# Minibinder variants against a high-potential iron-sulfur protein

The target is a high-potential iron-sulfur protein from Cellvibrionaceae.

Target sequence: MKLSGIGAGLALIPVTNLAVAQAPVQVSPTDPQASALGYVEQSPQAASNCANCAQAKGDLSAEWVGCNIFPGKEVKAAGWCKVWSPRPQ

Starting binder sequence: SLSKRERAFVIREIIEAIPYLNIGKANGASRRIKRIYRRHIRMFDRMLAEPKMKDPSAAMYAHALRVVKSQMLKLL

Backbone model:
């Protein structure tokens, strides 16, 4: 018993998935790069977090903000990591 | 002060060092990984020695370099 498998299954979607820009990925503290920098979603220092970090970008009032250290991703605004530094005034 | 290209270069070098920190923290740093750390540390020290890096406007970049350098030193 054999079935001649004719390759009619052209899965075009995975190969031609060019039409959609992806929303930014939220960084997890368990991500290897984040863990290496001690990233946490709740800063241990009251005055220092990702929302007021020199590396922050995008809408700094949002719950999730961009970060230069994690290009194309977002970090929790209330979070913190070891390379935190204050924004220039 | 640092130009836009210089700022991007510093950030890129920090990002490129991070995977090697992951490897050393997870598995201990092999002889090859330690050689990579020493190469990055020398490059970071050269950047930190530049007069531009001592300007207050560059403090965020100097801090990030020192933090990553310190992490690599702990794993040598």
């Amino acid at each position: 018993m054999k079935l001649s498998g004719i390759g009619a299954g052209l899965a075009l979607i995975p190969v031609t998935n060019l039409a959609v820009a992806q929303a930014p990925v939220q960084v997890s503290p368990t991500d290897p790069q984040a863990s290496a920098l001690g990233y946490v979603e709740q800063s241990p220092q009251a005055a220092s977090n990702c929302a007021n970090c020199a590396q922050a970008k995008g809408d700094l009032s949002a719950e999730w903000v961009g970060c230069n250290i994690f290009p194309g991703k977002e970090v929790k605004a209330a979070g913190w990591c070891k390379v935190w530094s204050p924004r220039p005034q | 002060s640092l130009s836009k290209r210089e700022r991007a270069f510093v950030i890129r070098e920090i990002i490129e060092a991070i995977p090697y920190l992951n490897i050393g923290k997870a598995n201990g740093a092999s002889r090859r990984i330690k050689r990579i750390y020493r190469r990055h540390i020398r490059m970071f020290d050269r950047m930190l020695a530049e007069p531009k890096m001592k300007d207050p406007s560059a403090a965020m970049y100097a801090h990030a370099l020192r933090v990553v350098k310190s992490q690599m030193l702990k794993l040598l």

All structures and binding outcomes here are computed predictions, and none has been measured.

Trial 1. Once Met60Phe/His63Lys is made, the binder is predicted to grip more loosely than the starting design, which serves as the baseline (the best design so far). In binder helix 3, Met60 lies against target Ala54 and Pro88, while His63 touches target Val83 and hydrogen-bonds to the Trp84 backbone. The variant cannot be placed reliably, and neither replacement can be blamed alone.

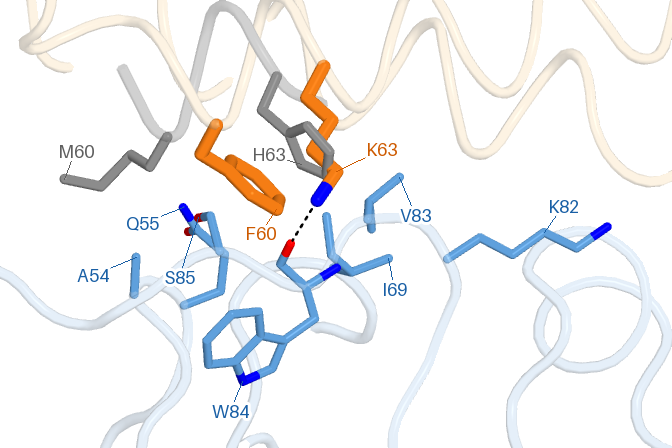
Met60Phe/His63Lys near target Ala54, Gln55 and Lys82 to Ser85, with old side chains gray, new ones orange and target residues blue. Dashes in these pictures mark polar contacts in a single prediction; the text counts only contacts that most of the models share.

Trial 2. In the Ile11Asp/Gln71Val variant, predicted recognition of the target is poorer than in the baseline. Ile11, in binder helix 1, grazes target Gln55, Asn68 and Ile69, and Gln71, in helix 3, hydrogen-bonds to target Lys82. No dependable pose emerges. Valine cannot make that bond, and aspartate may be unwelcome beside nonpolar Ile69, so either could contribute.

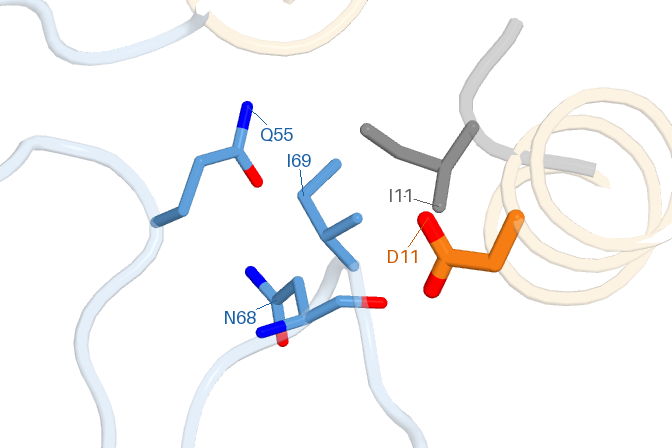
Ile11Asp with target Gln55, Asn68 and Ile69.

Trial 3. The Tyr61Thr variant is expected to bind less strongly than the baseline. Tyr61, in binder helix 3, only brushes target Gln55, so its contacts do not explain the decline or the variant's uncertain placement.

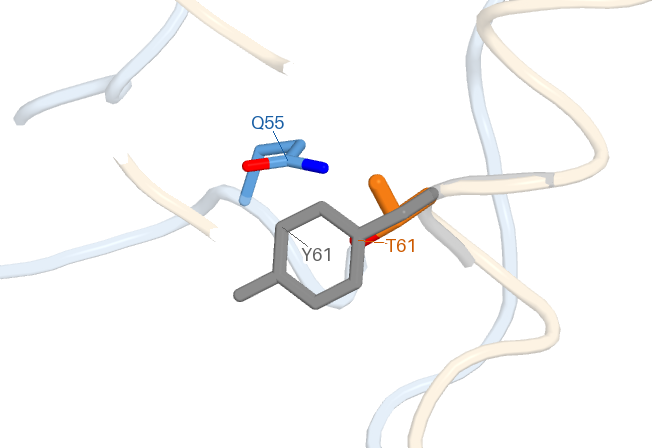
Tyr61Thr, laid onto the earlier design's pose, with target Gln55.

Trial 4. The binder with Gln71Glu is a far stronger predicted hit than the baseline. Where glutamine offers a neutral hydrogen bond, glutamate rests against target Lys82 and forms a salt bridge, which probably drives the gain. Binder Lys25 now leans on target Ala36 and binder Met60 on target Gln55 in place of Pro88. Hydrogen bonds from binder Asn22 and Lys25 to the target backbone disappear, and binder Lys74 comes near the like-charged Lys82. Glu71 is carried forward.

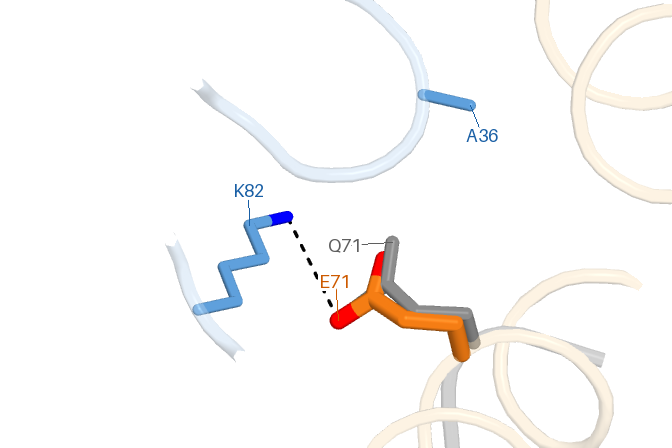
Gln71Glu with target Ala36 and Lys82.

Trial 5. With Tyr61Leu, the modelled grip is far looser than that of the new baseline. Binder Tyr61 has no steady contact with the target here, yet the leucine variant finds no reliable pose. Since threonine also fares poorly, the aromatic ring may support the binder's own fold.

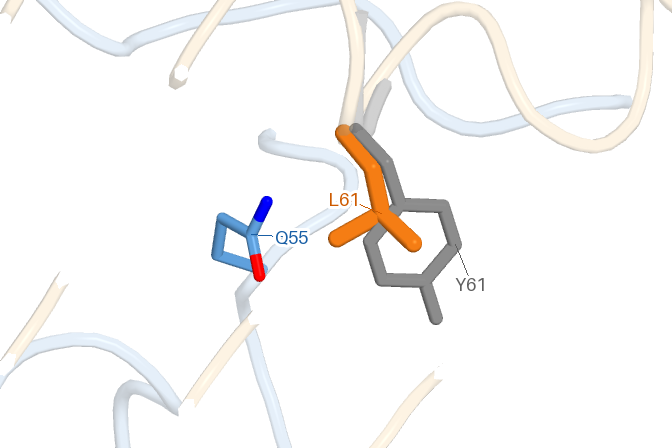
Tyr61Leu with target Gln55.

Trial 6. In the Ile14Tyr variant, computed recognition is far poorer than in the baseline. Ile14, in binder helix 1, just reaches target Ile69. The variant's placement is uncertain, but a bulky, rigid ring may not fit beside this target loop.

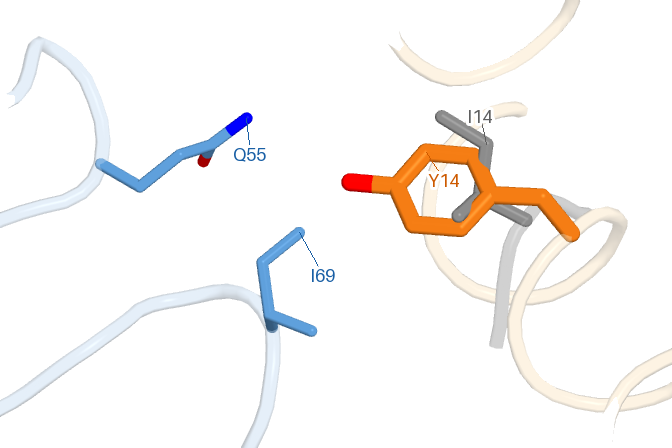
Ile14Tyr with target Gln55 and Ile69.

Trial 7. The His63Met variant is predicted to bind much less strongly than the baseline. Binder His63 sits against target Val83 and Ser85 and hydrogen-bonds to the Trp84 backbone. Methionine yields no trustworthy pose, plausibly because it supplies bulk without the ring nitrogens that pair with exposed loop backbone.

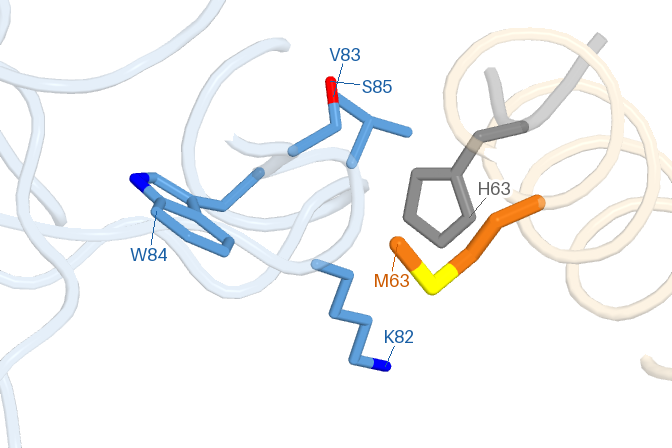
His63Met with target Lys82 to Ser85.

Trial 8. The binder with His63Ile is a far weaker predicted hit than the baseline, and it lacks a settled position on the target. Isoleucine's branched, nonpolar side chain cannot bond to the backbone of target Trp84. Hydrophobic contact with Val83 seems insufficient on its own.

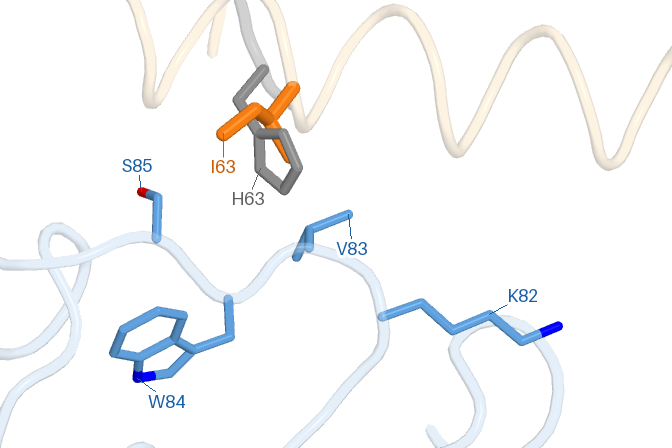
His63Ile with target Lys82 to Ser85.

Trial 9. Once His63Asp is made, the binder is expected to hold far more loosely than the baseline, again without a reliable pose. Aspartate is polar but short, charged and normally unable to donate a hydrogen bond. The target loop around Trp84 apparently needs more than polarity.

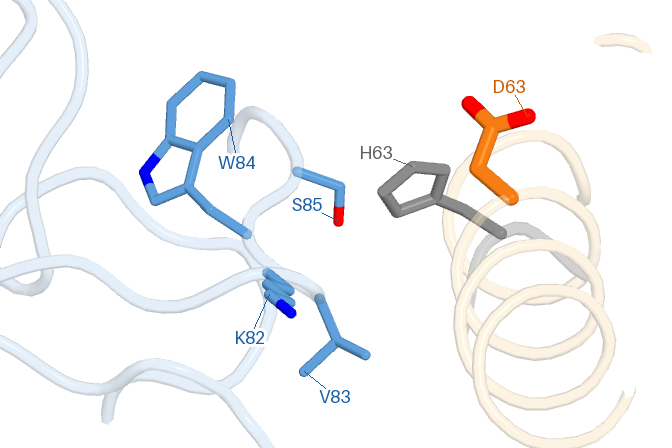
His63Asp with target Lys82 to Ser85.

Trial 10. In the Ile15Phe/Lys25Ala variant, predicted recognition is poorer than in the baseline. In binder helix 1, Ile15 covers target Ile69 and Pro71, whereas phenylalanine keeps Pro71 but trades Ile69 for Gln33. Binder Ala25 removes a positive charge near target Lys82 but gives up contact with Ala36. Either loss of packing may outweigh the gains elsewhere, which include backbone hydrogen bonds involving target Pro32 and binder Met60.

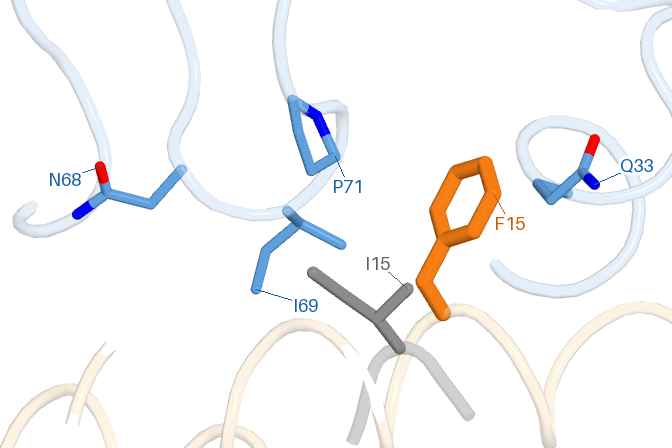
Ile15Phe with target Gln33, Asn68, Ile69 and Pro71.

Trial 11. The Ile14Met variant is computed to bind less strongly than the baseline. Methionine makes fuller contact with target Ile69, and binder Asn22 and His63 gain hydrogen bonds to the target backbone. However, binder Lys25 loses target Ala36 and binder His63 loses target Ser85. These mixed changes do not clearly explain the result.

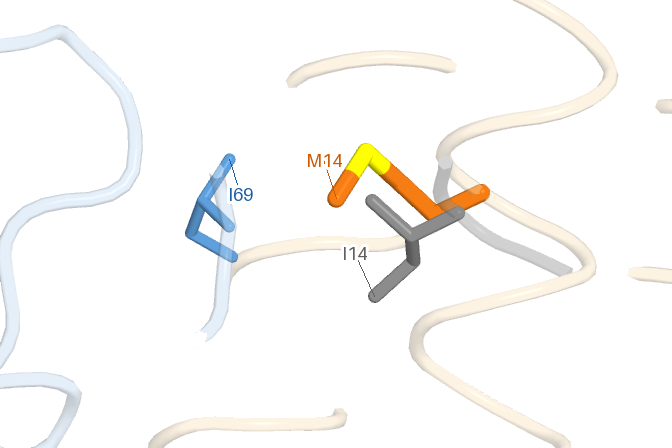
Ile14Met with target Ile69.

Trial 12. The binder with Val67Gln is a far weaker modelled hit than the baseline. Val67, in helix 3 between binder His63 and Glu71, nestles against target Lys82 and Val83. Glutamine gives no dependable pose, and is probably too long and polar for this patch.

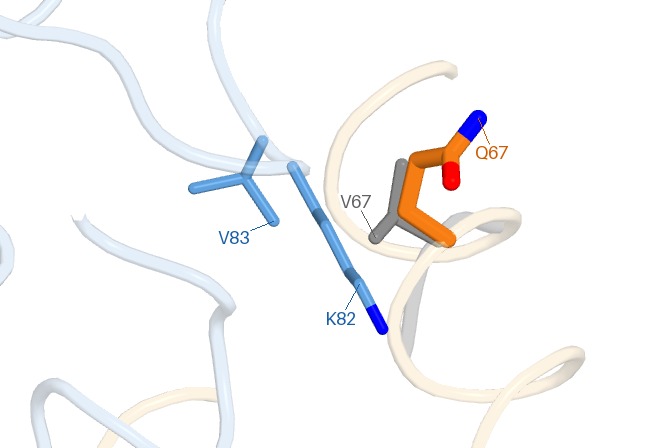
Val67Gln with target Lys82 and Val83.

Trial 13. Once Ile11Leu/Ala26Glu is made, the binder is predicted to grip more tightly than the baseline. Binder Leu11 touches target Asn68, as isoleucine does, and position 26, also in helix 1, has no steady target contact before or after. Binder Met60 gains a backbone hydrogen bond to target Gln55, which suggests a small shift in seating. Neither replacement can be credited alone, and both join the baseline.

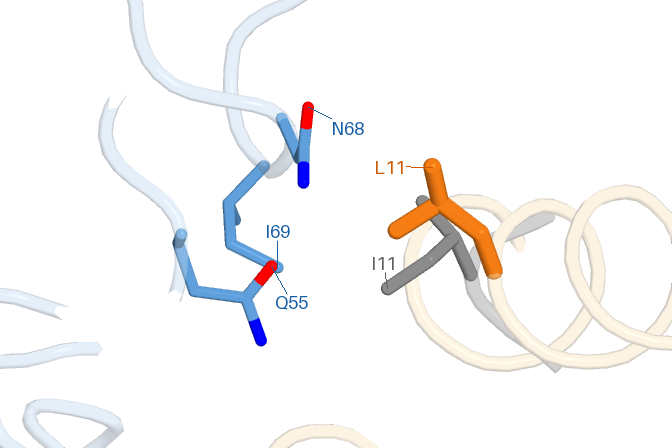
Ile11Leu with target Gln55, Asn68 and Ile69.

Trial 14. In the His63Leu variant, expected recognition is far poorer than in the baseline. Binder His63 here hydrogen-bonds to the backbones of both target Lys82 and Trp84 while touching Val83 and Ser85. Leucine's side chain can make neither bond, which may be why no reliable pose appears.

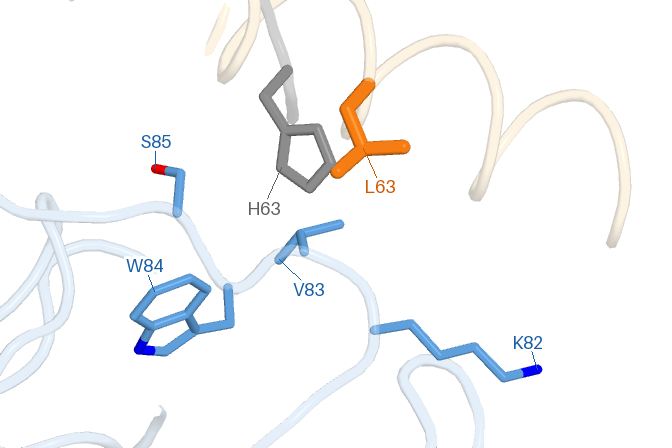
His63Leu with target Lys82 to Ser85.

Trial 15. The Asn22Met/Lys25Met variant is predicted to bind about as strongly as the baseline. The two methionines in binder helix 1 preserve the existing contacts with target Pro32 and Ala36, respectively. Removing the positive charge near target Lys82 brings no evident net benefit in this pairing, and the baseline stands.

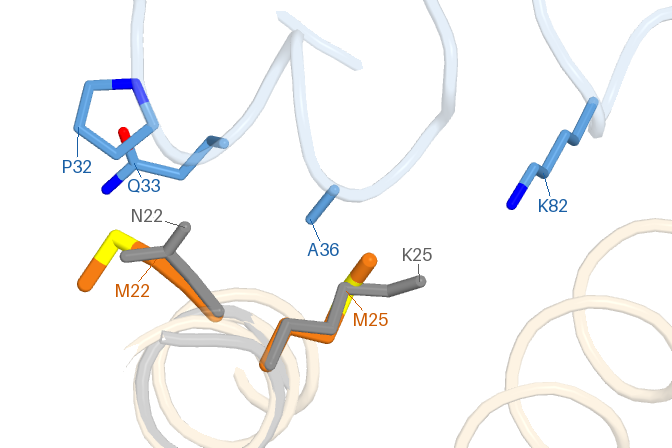
Asn22Met/Lys25Met with target Pro32, Gln33, Ala36 and Lys82.

Trial 16. The binder with His63Tyr is a far weaker computed hit than the baseline. Tyrosine does find a place against target Val83, Trp84 and Ser85, but both hydrogen bonds to the target backbone are gone. This supports the inference that histidine's bonding geometry matters more than the surface it covers.

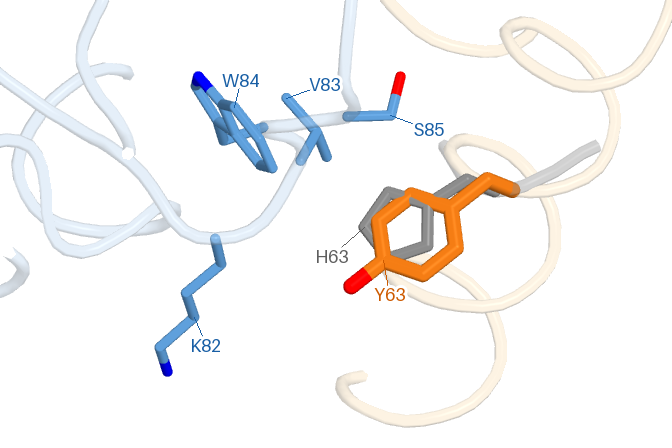
His63Tyr with target Lys82 to Ser85.

Trial 17. With Asn22Ala, the modelled grip is tighter than the baseline's. Binder Asn22 touches target Pro32 without a hydrogen bond in this baseline, whereas alanine contacts both Pro32 and Gln33. Binder Pro19 also reaches target Gln33, and binder Glu26 reaches target Pro32. A small, helix-favoring residue probably lets helix 1 settle closer to the target helix. Ala22 is carried forward.

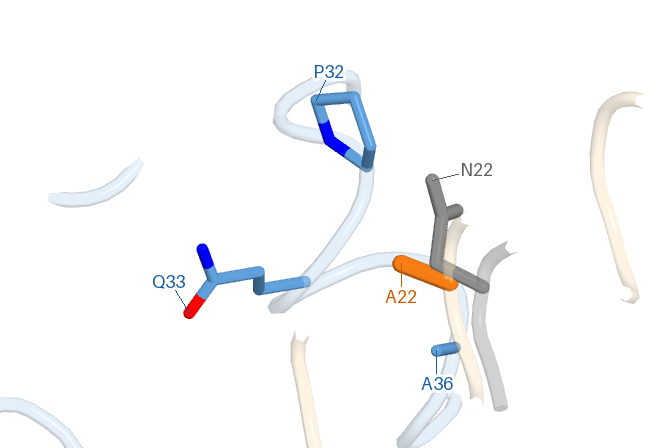
Asn22Ala with target Pro32, Gln33 and Ala36.

Trial 18. In the Pro19Gln variant, predicted recognition is about equal to the baseline's. Pro19, in binder helix 1, rests on target Gln33, which glutamine only skims. That contact seems to contribute little, or its loss is offset, and the baseline keeps proline.

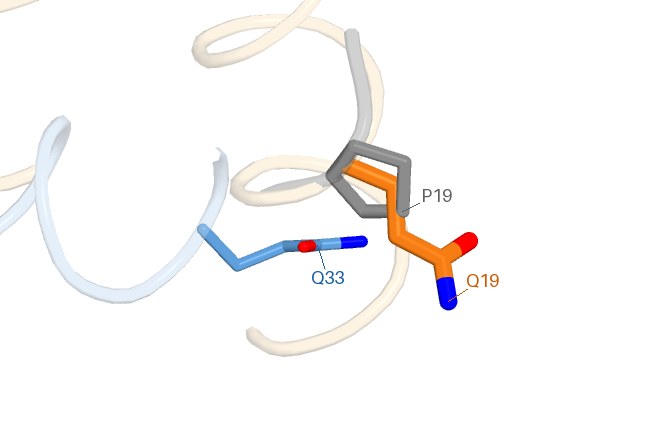
Pro19Gln with target Gln33.

The best design overall is that of trial 17. It carries Ile11Leu/Asn22Ala/Ala26Glu/Gln71Glu, has a confidently modelled interface and is predicted to bind far better than the starting design.

Final binder sequence: SLSKRERAFVLREIIEAIPYLAIGKENGASRRIKRIYRRHIRMFDRMLAEPKMKDPSAAMYAHALRVVKSEMLKLL

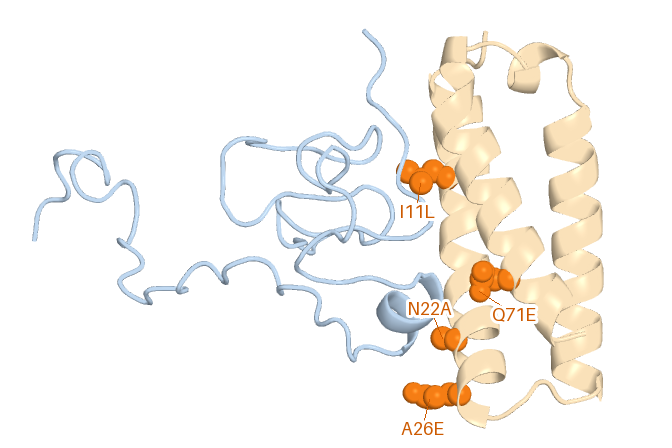
The whole final complex, with the target pale blue, the binder pale orange and side chains that differ from the start as orange spheres.

The predictions favor a binder whose helix 3 matches the target loop from Lys82 to Ser85. That means histidine at binder position 63 for hydrogen bonds to the loop backbone, a compact nonpolar valine at 67, and glutamate at 71 to pair with target Lys82. Nearby, binder Met60 covers target Ala54 and Gln55, though it is never varied alone.

On binder helix 1, the favored design has aliphatic side chains: Leu11 against target Asn68, Ile15 against target Ile69 and Pro71, Ile18 against target Gln33 and Leu37, and a small Ala22 against target Pro32 and Gln33. Binder positions 19 and 25 appear more tolerant. The predictions argue against replacing binder His63, putting a long polar residue at 67, exchanging Ile14 for a longer or bulkier side chain, or giving up Tyr61, even though it makes little contact with the target.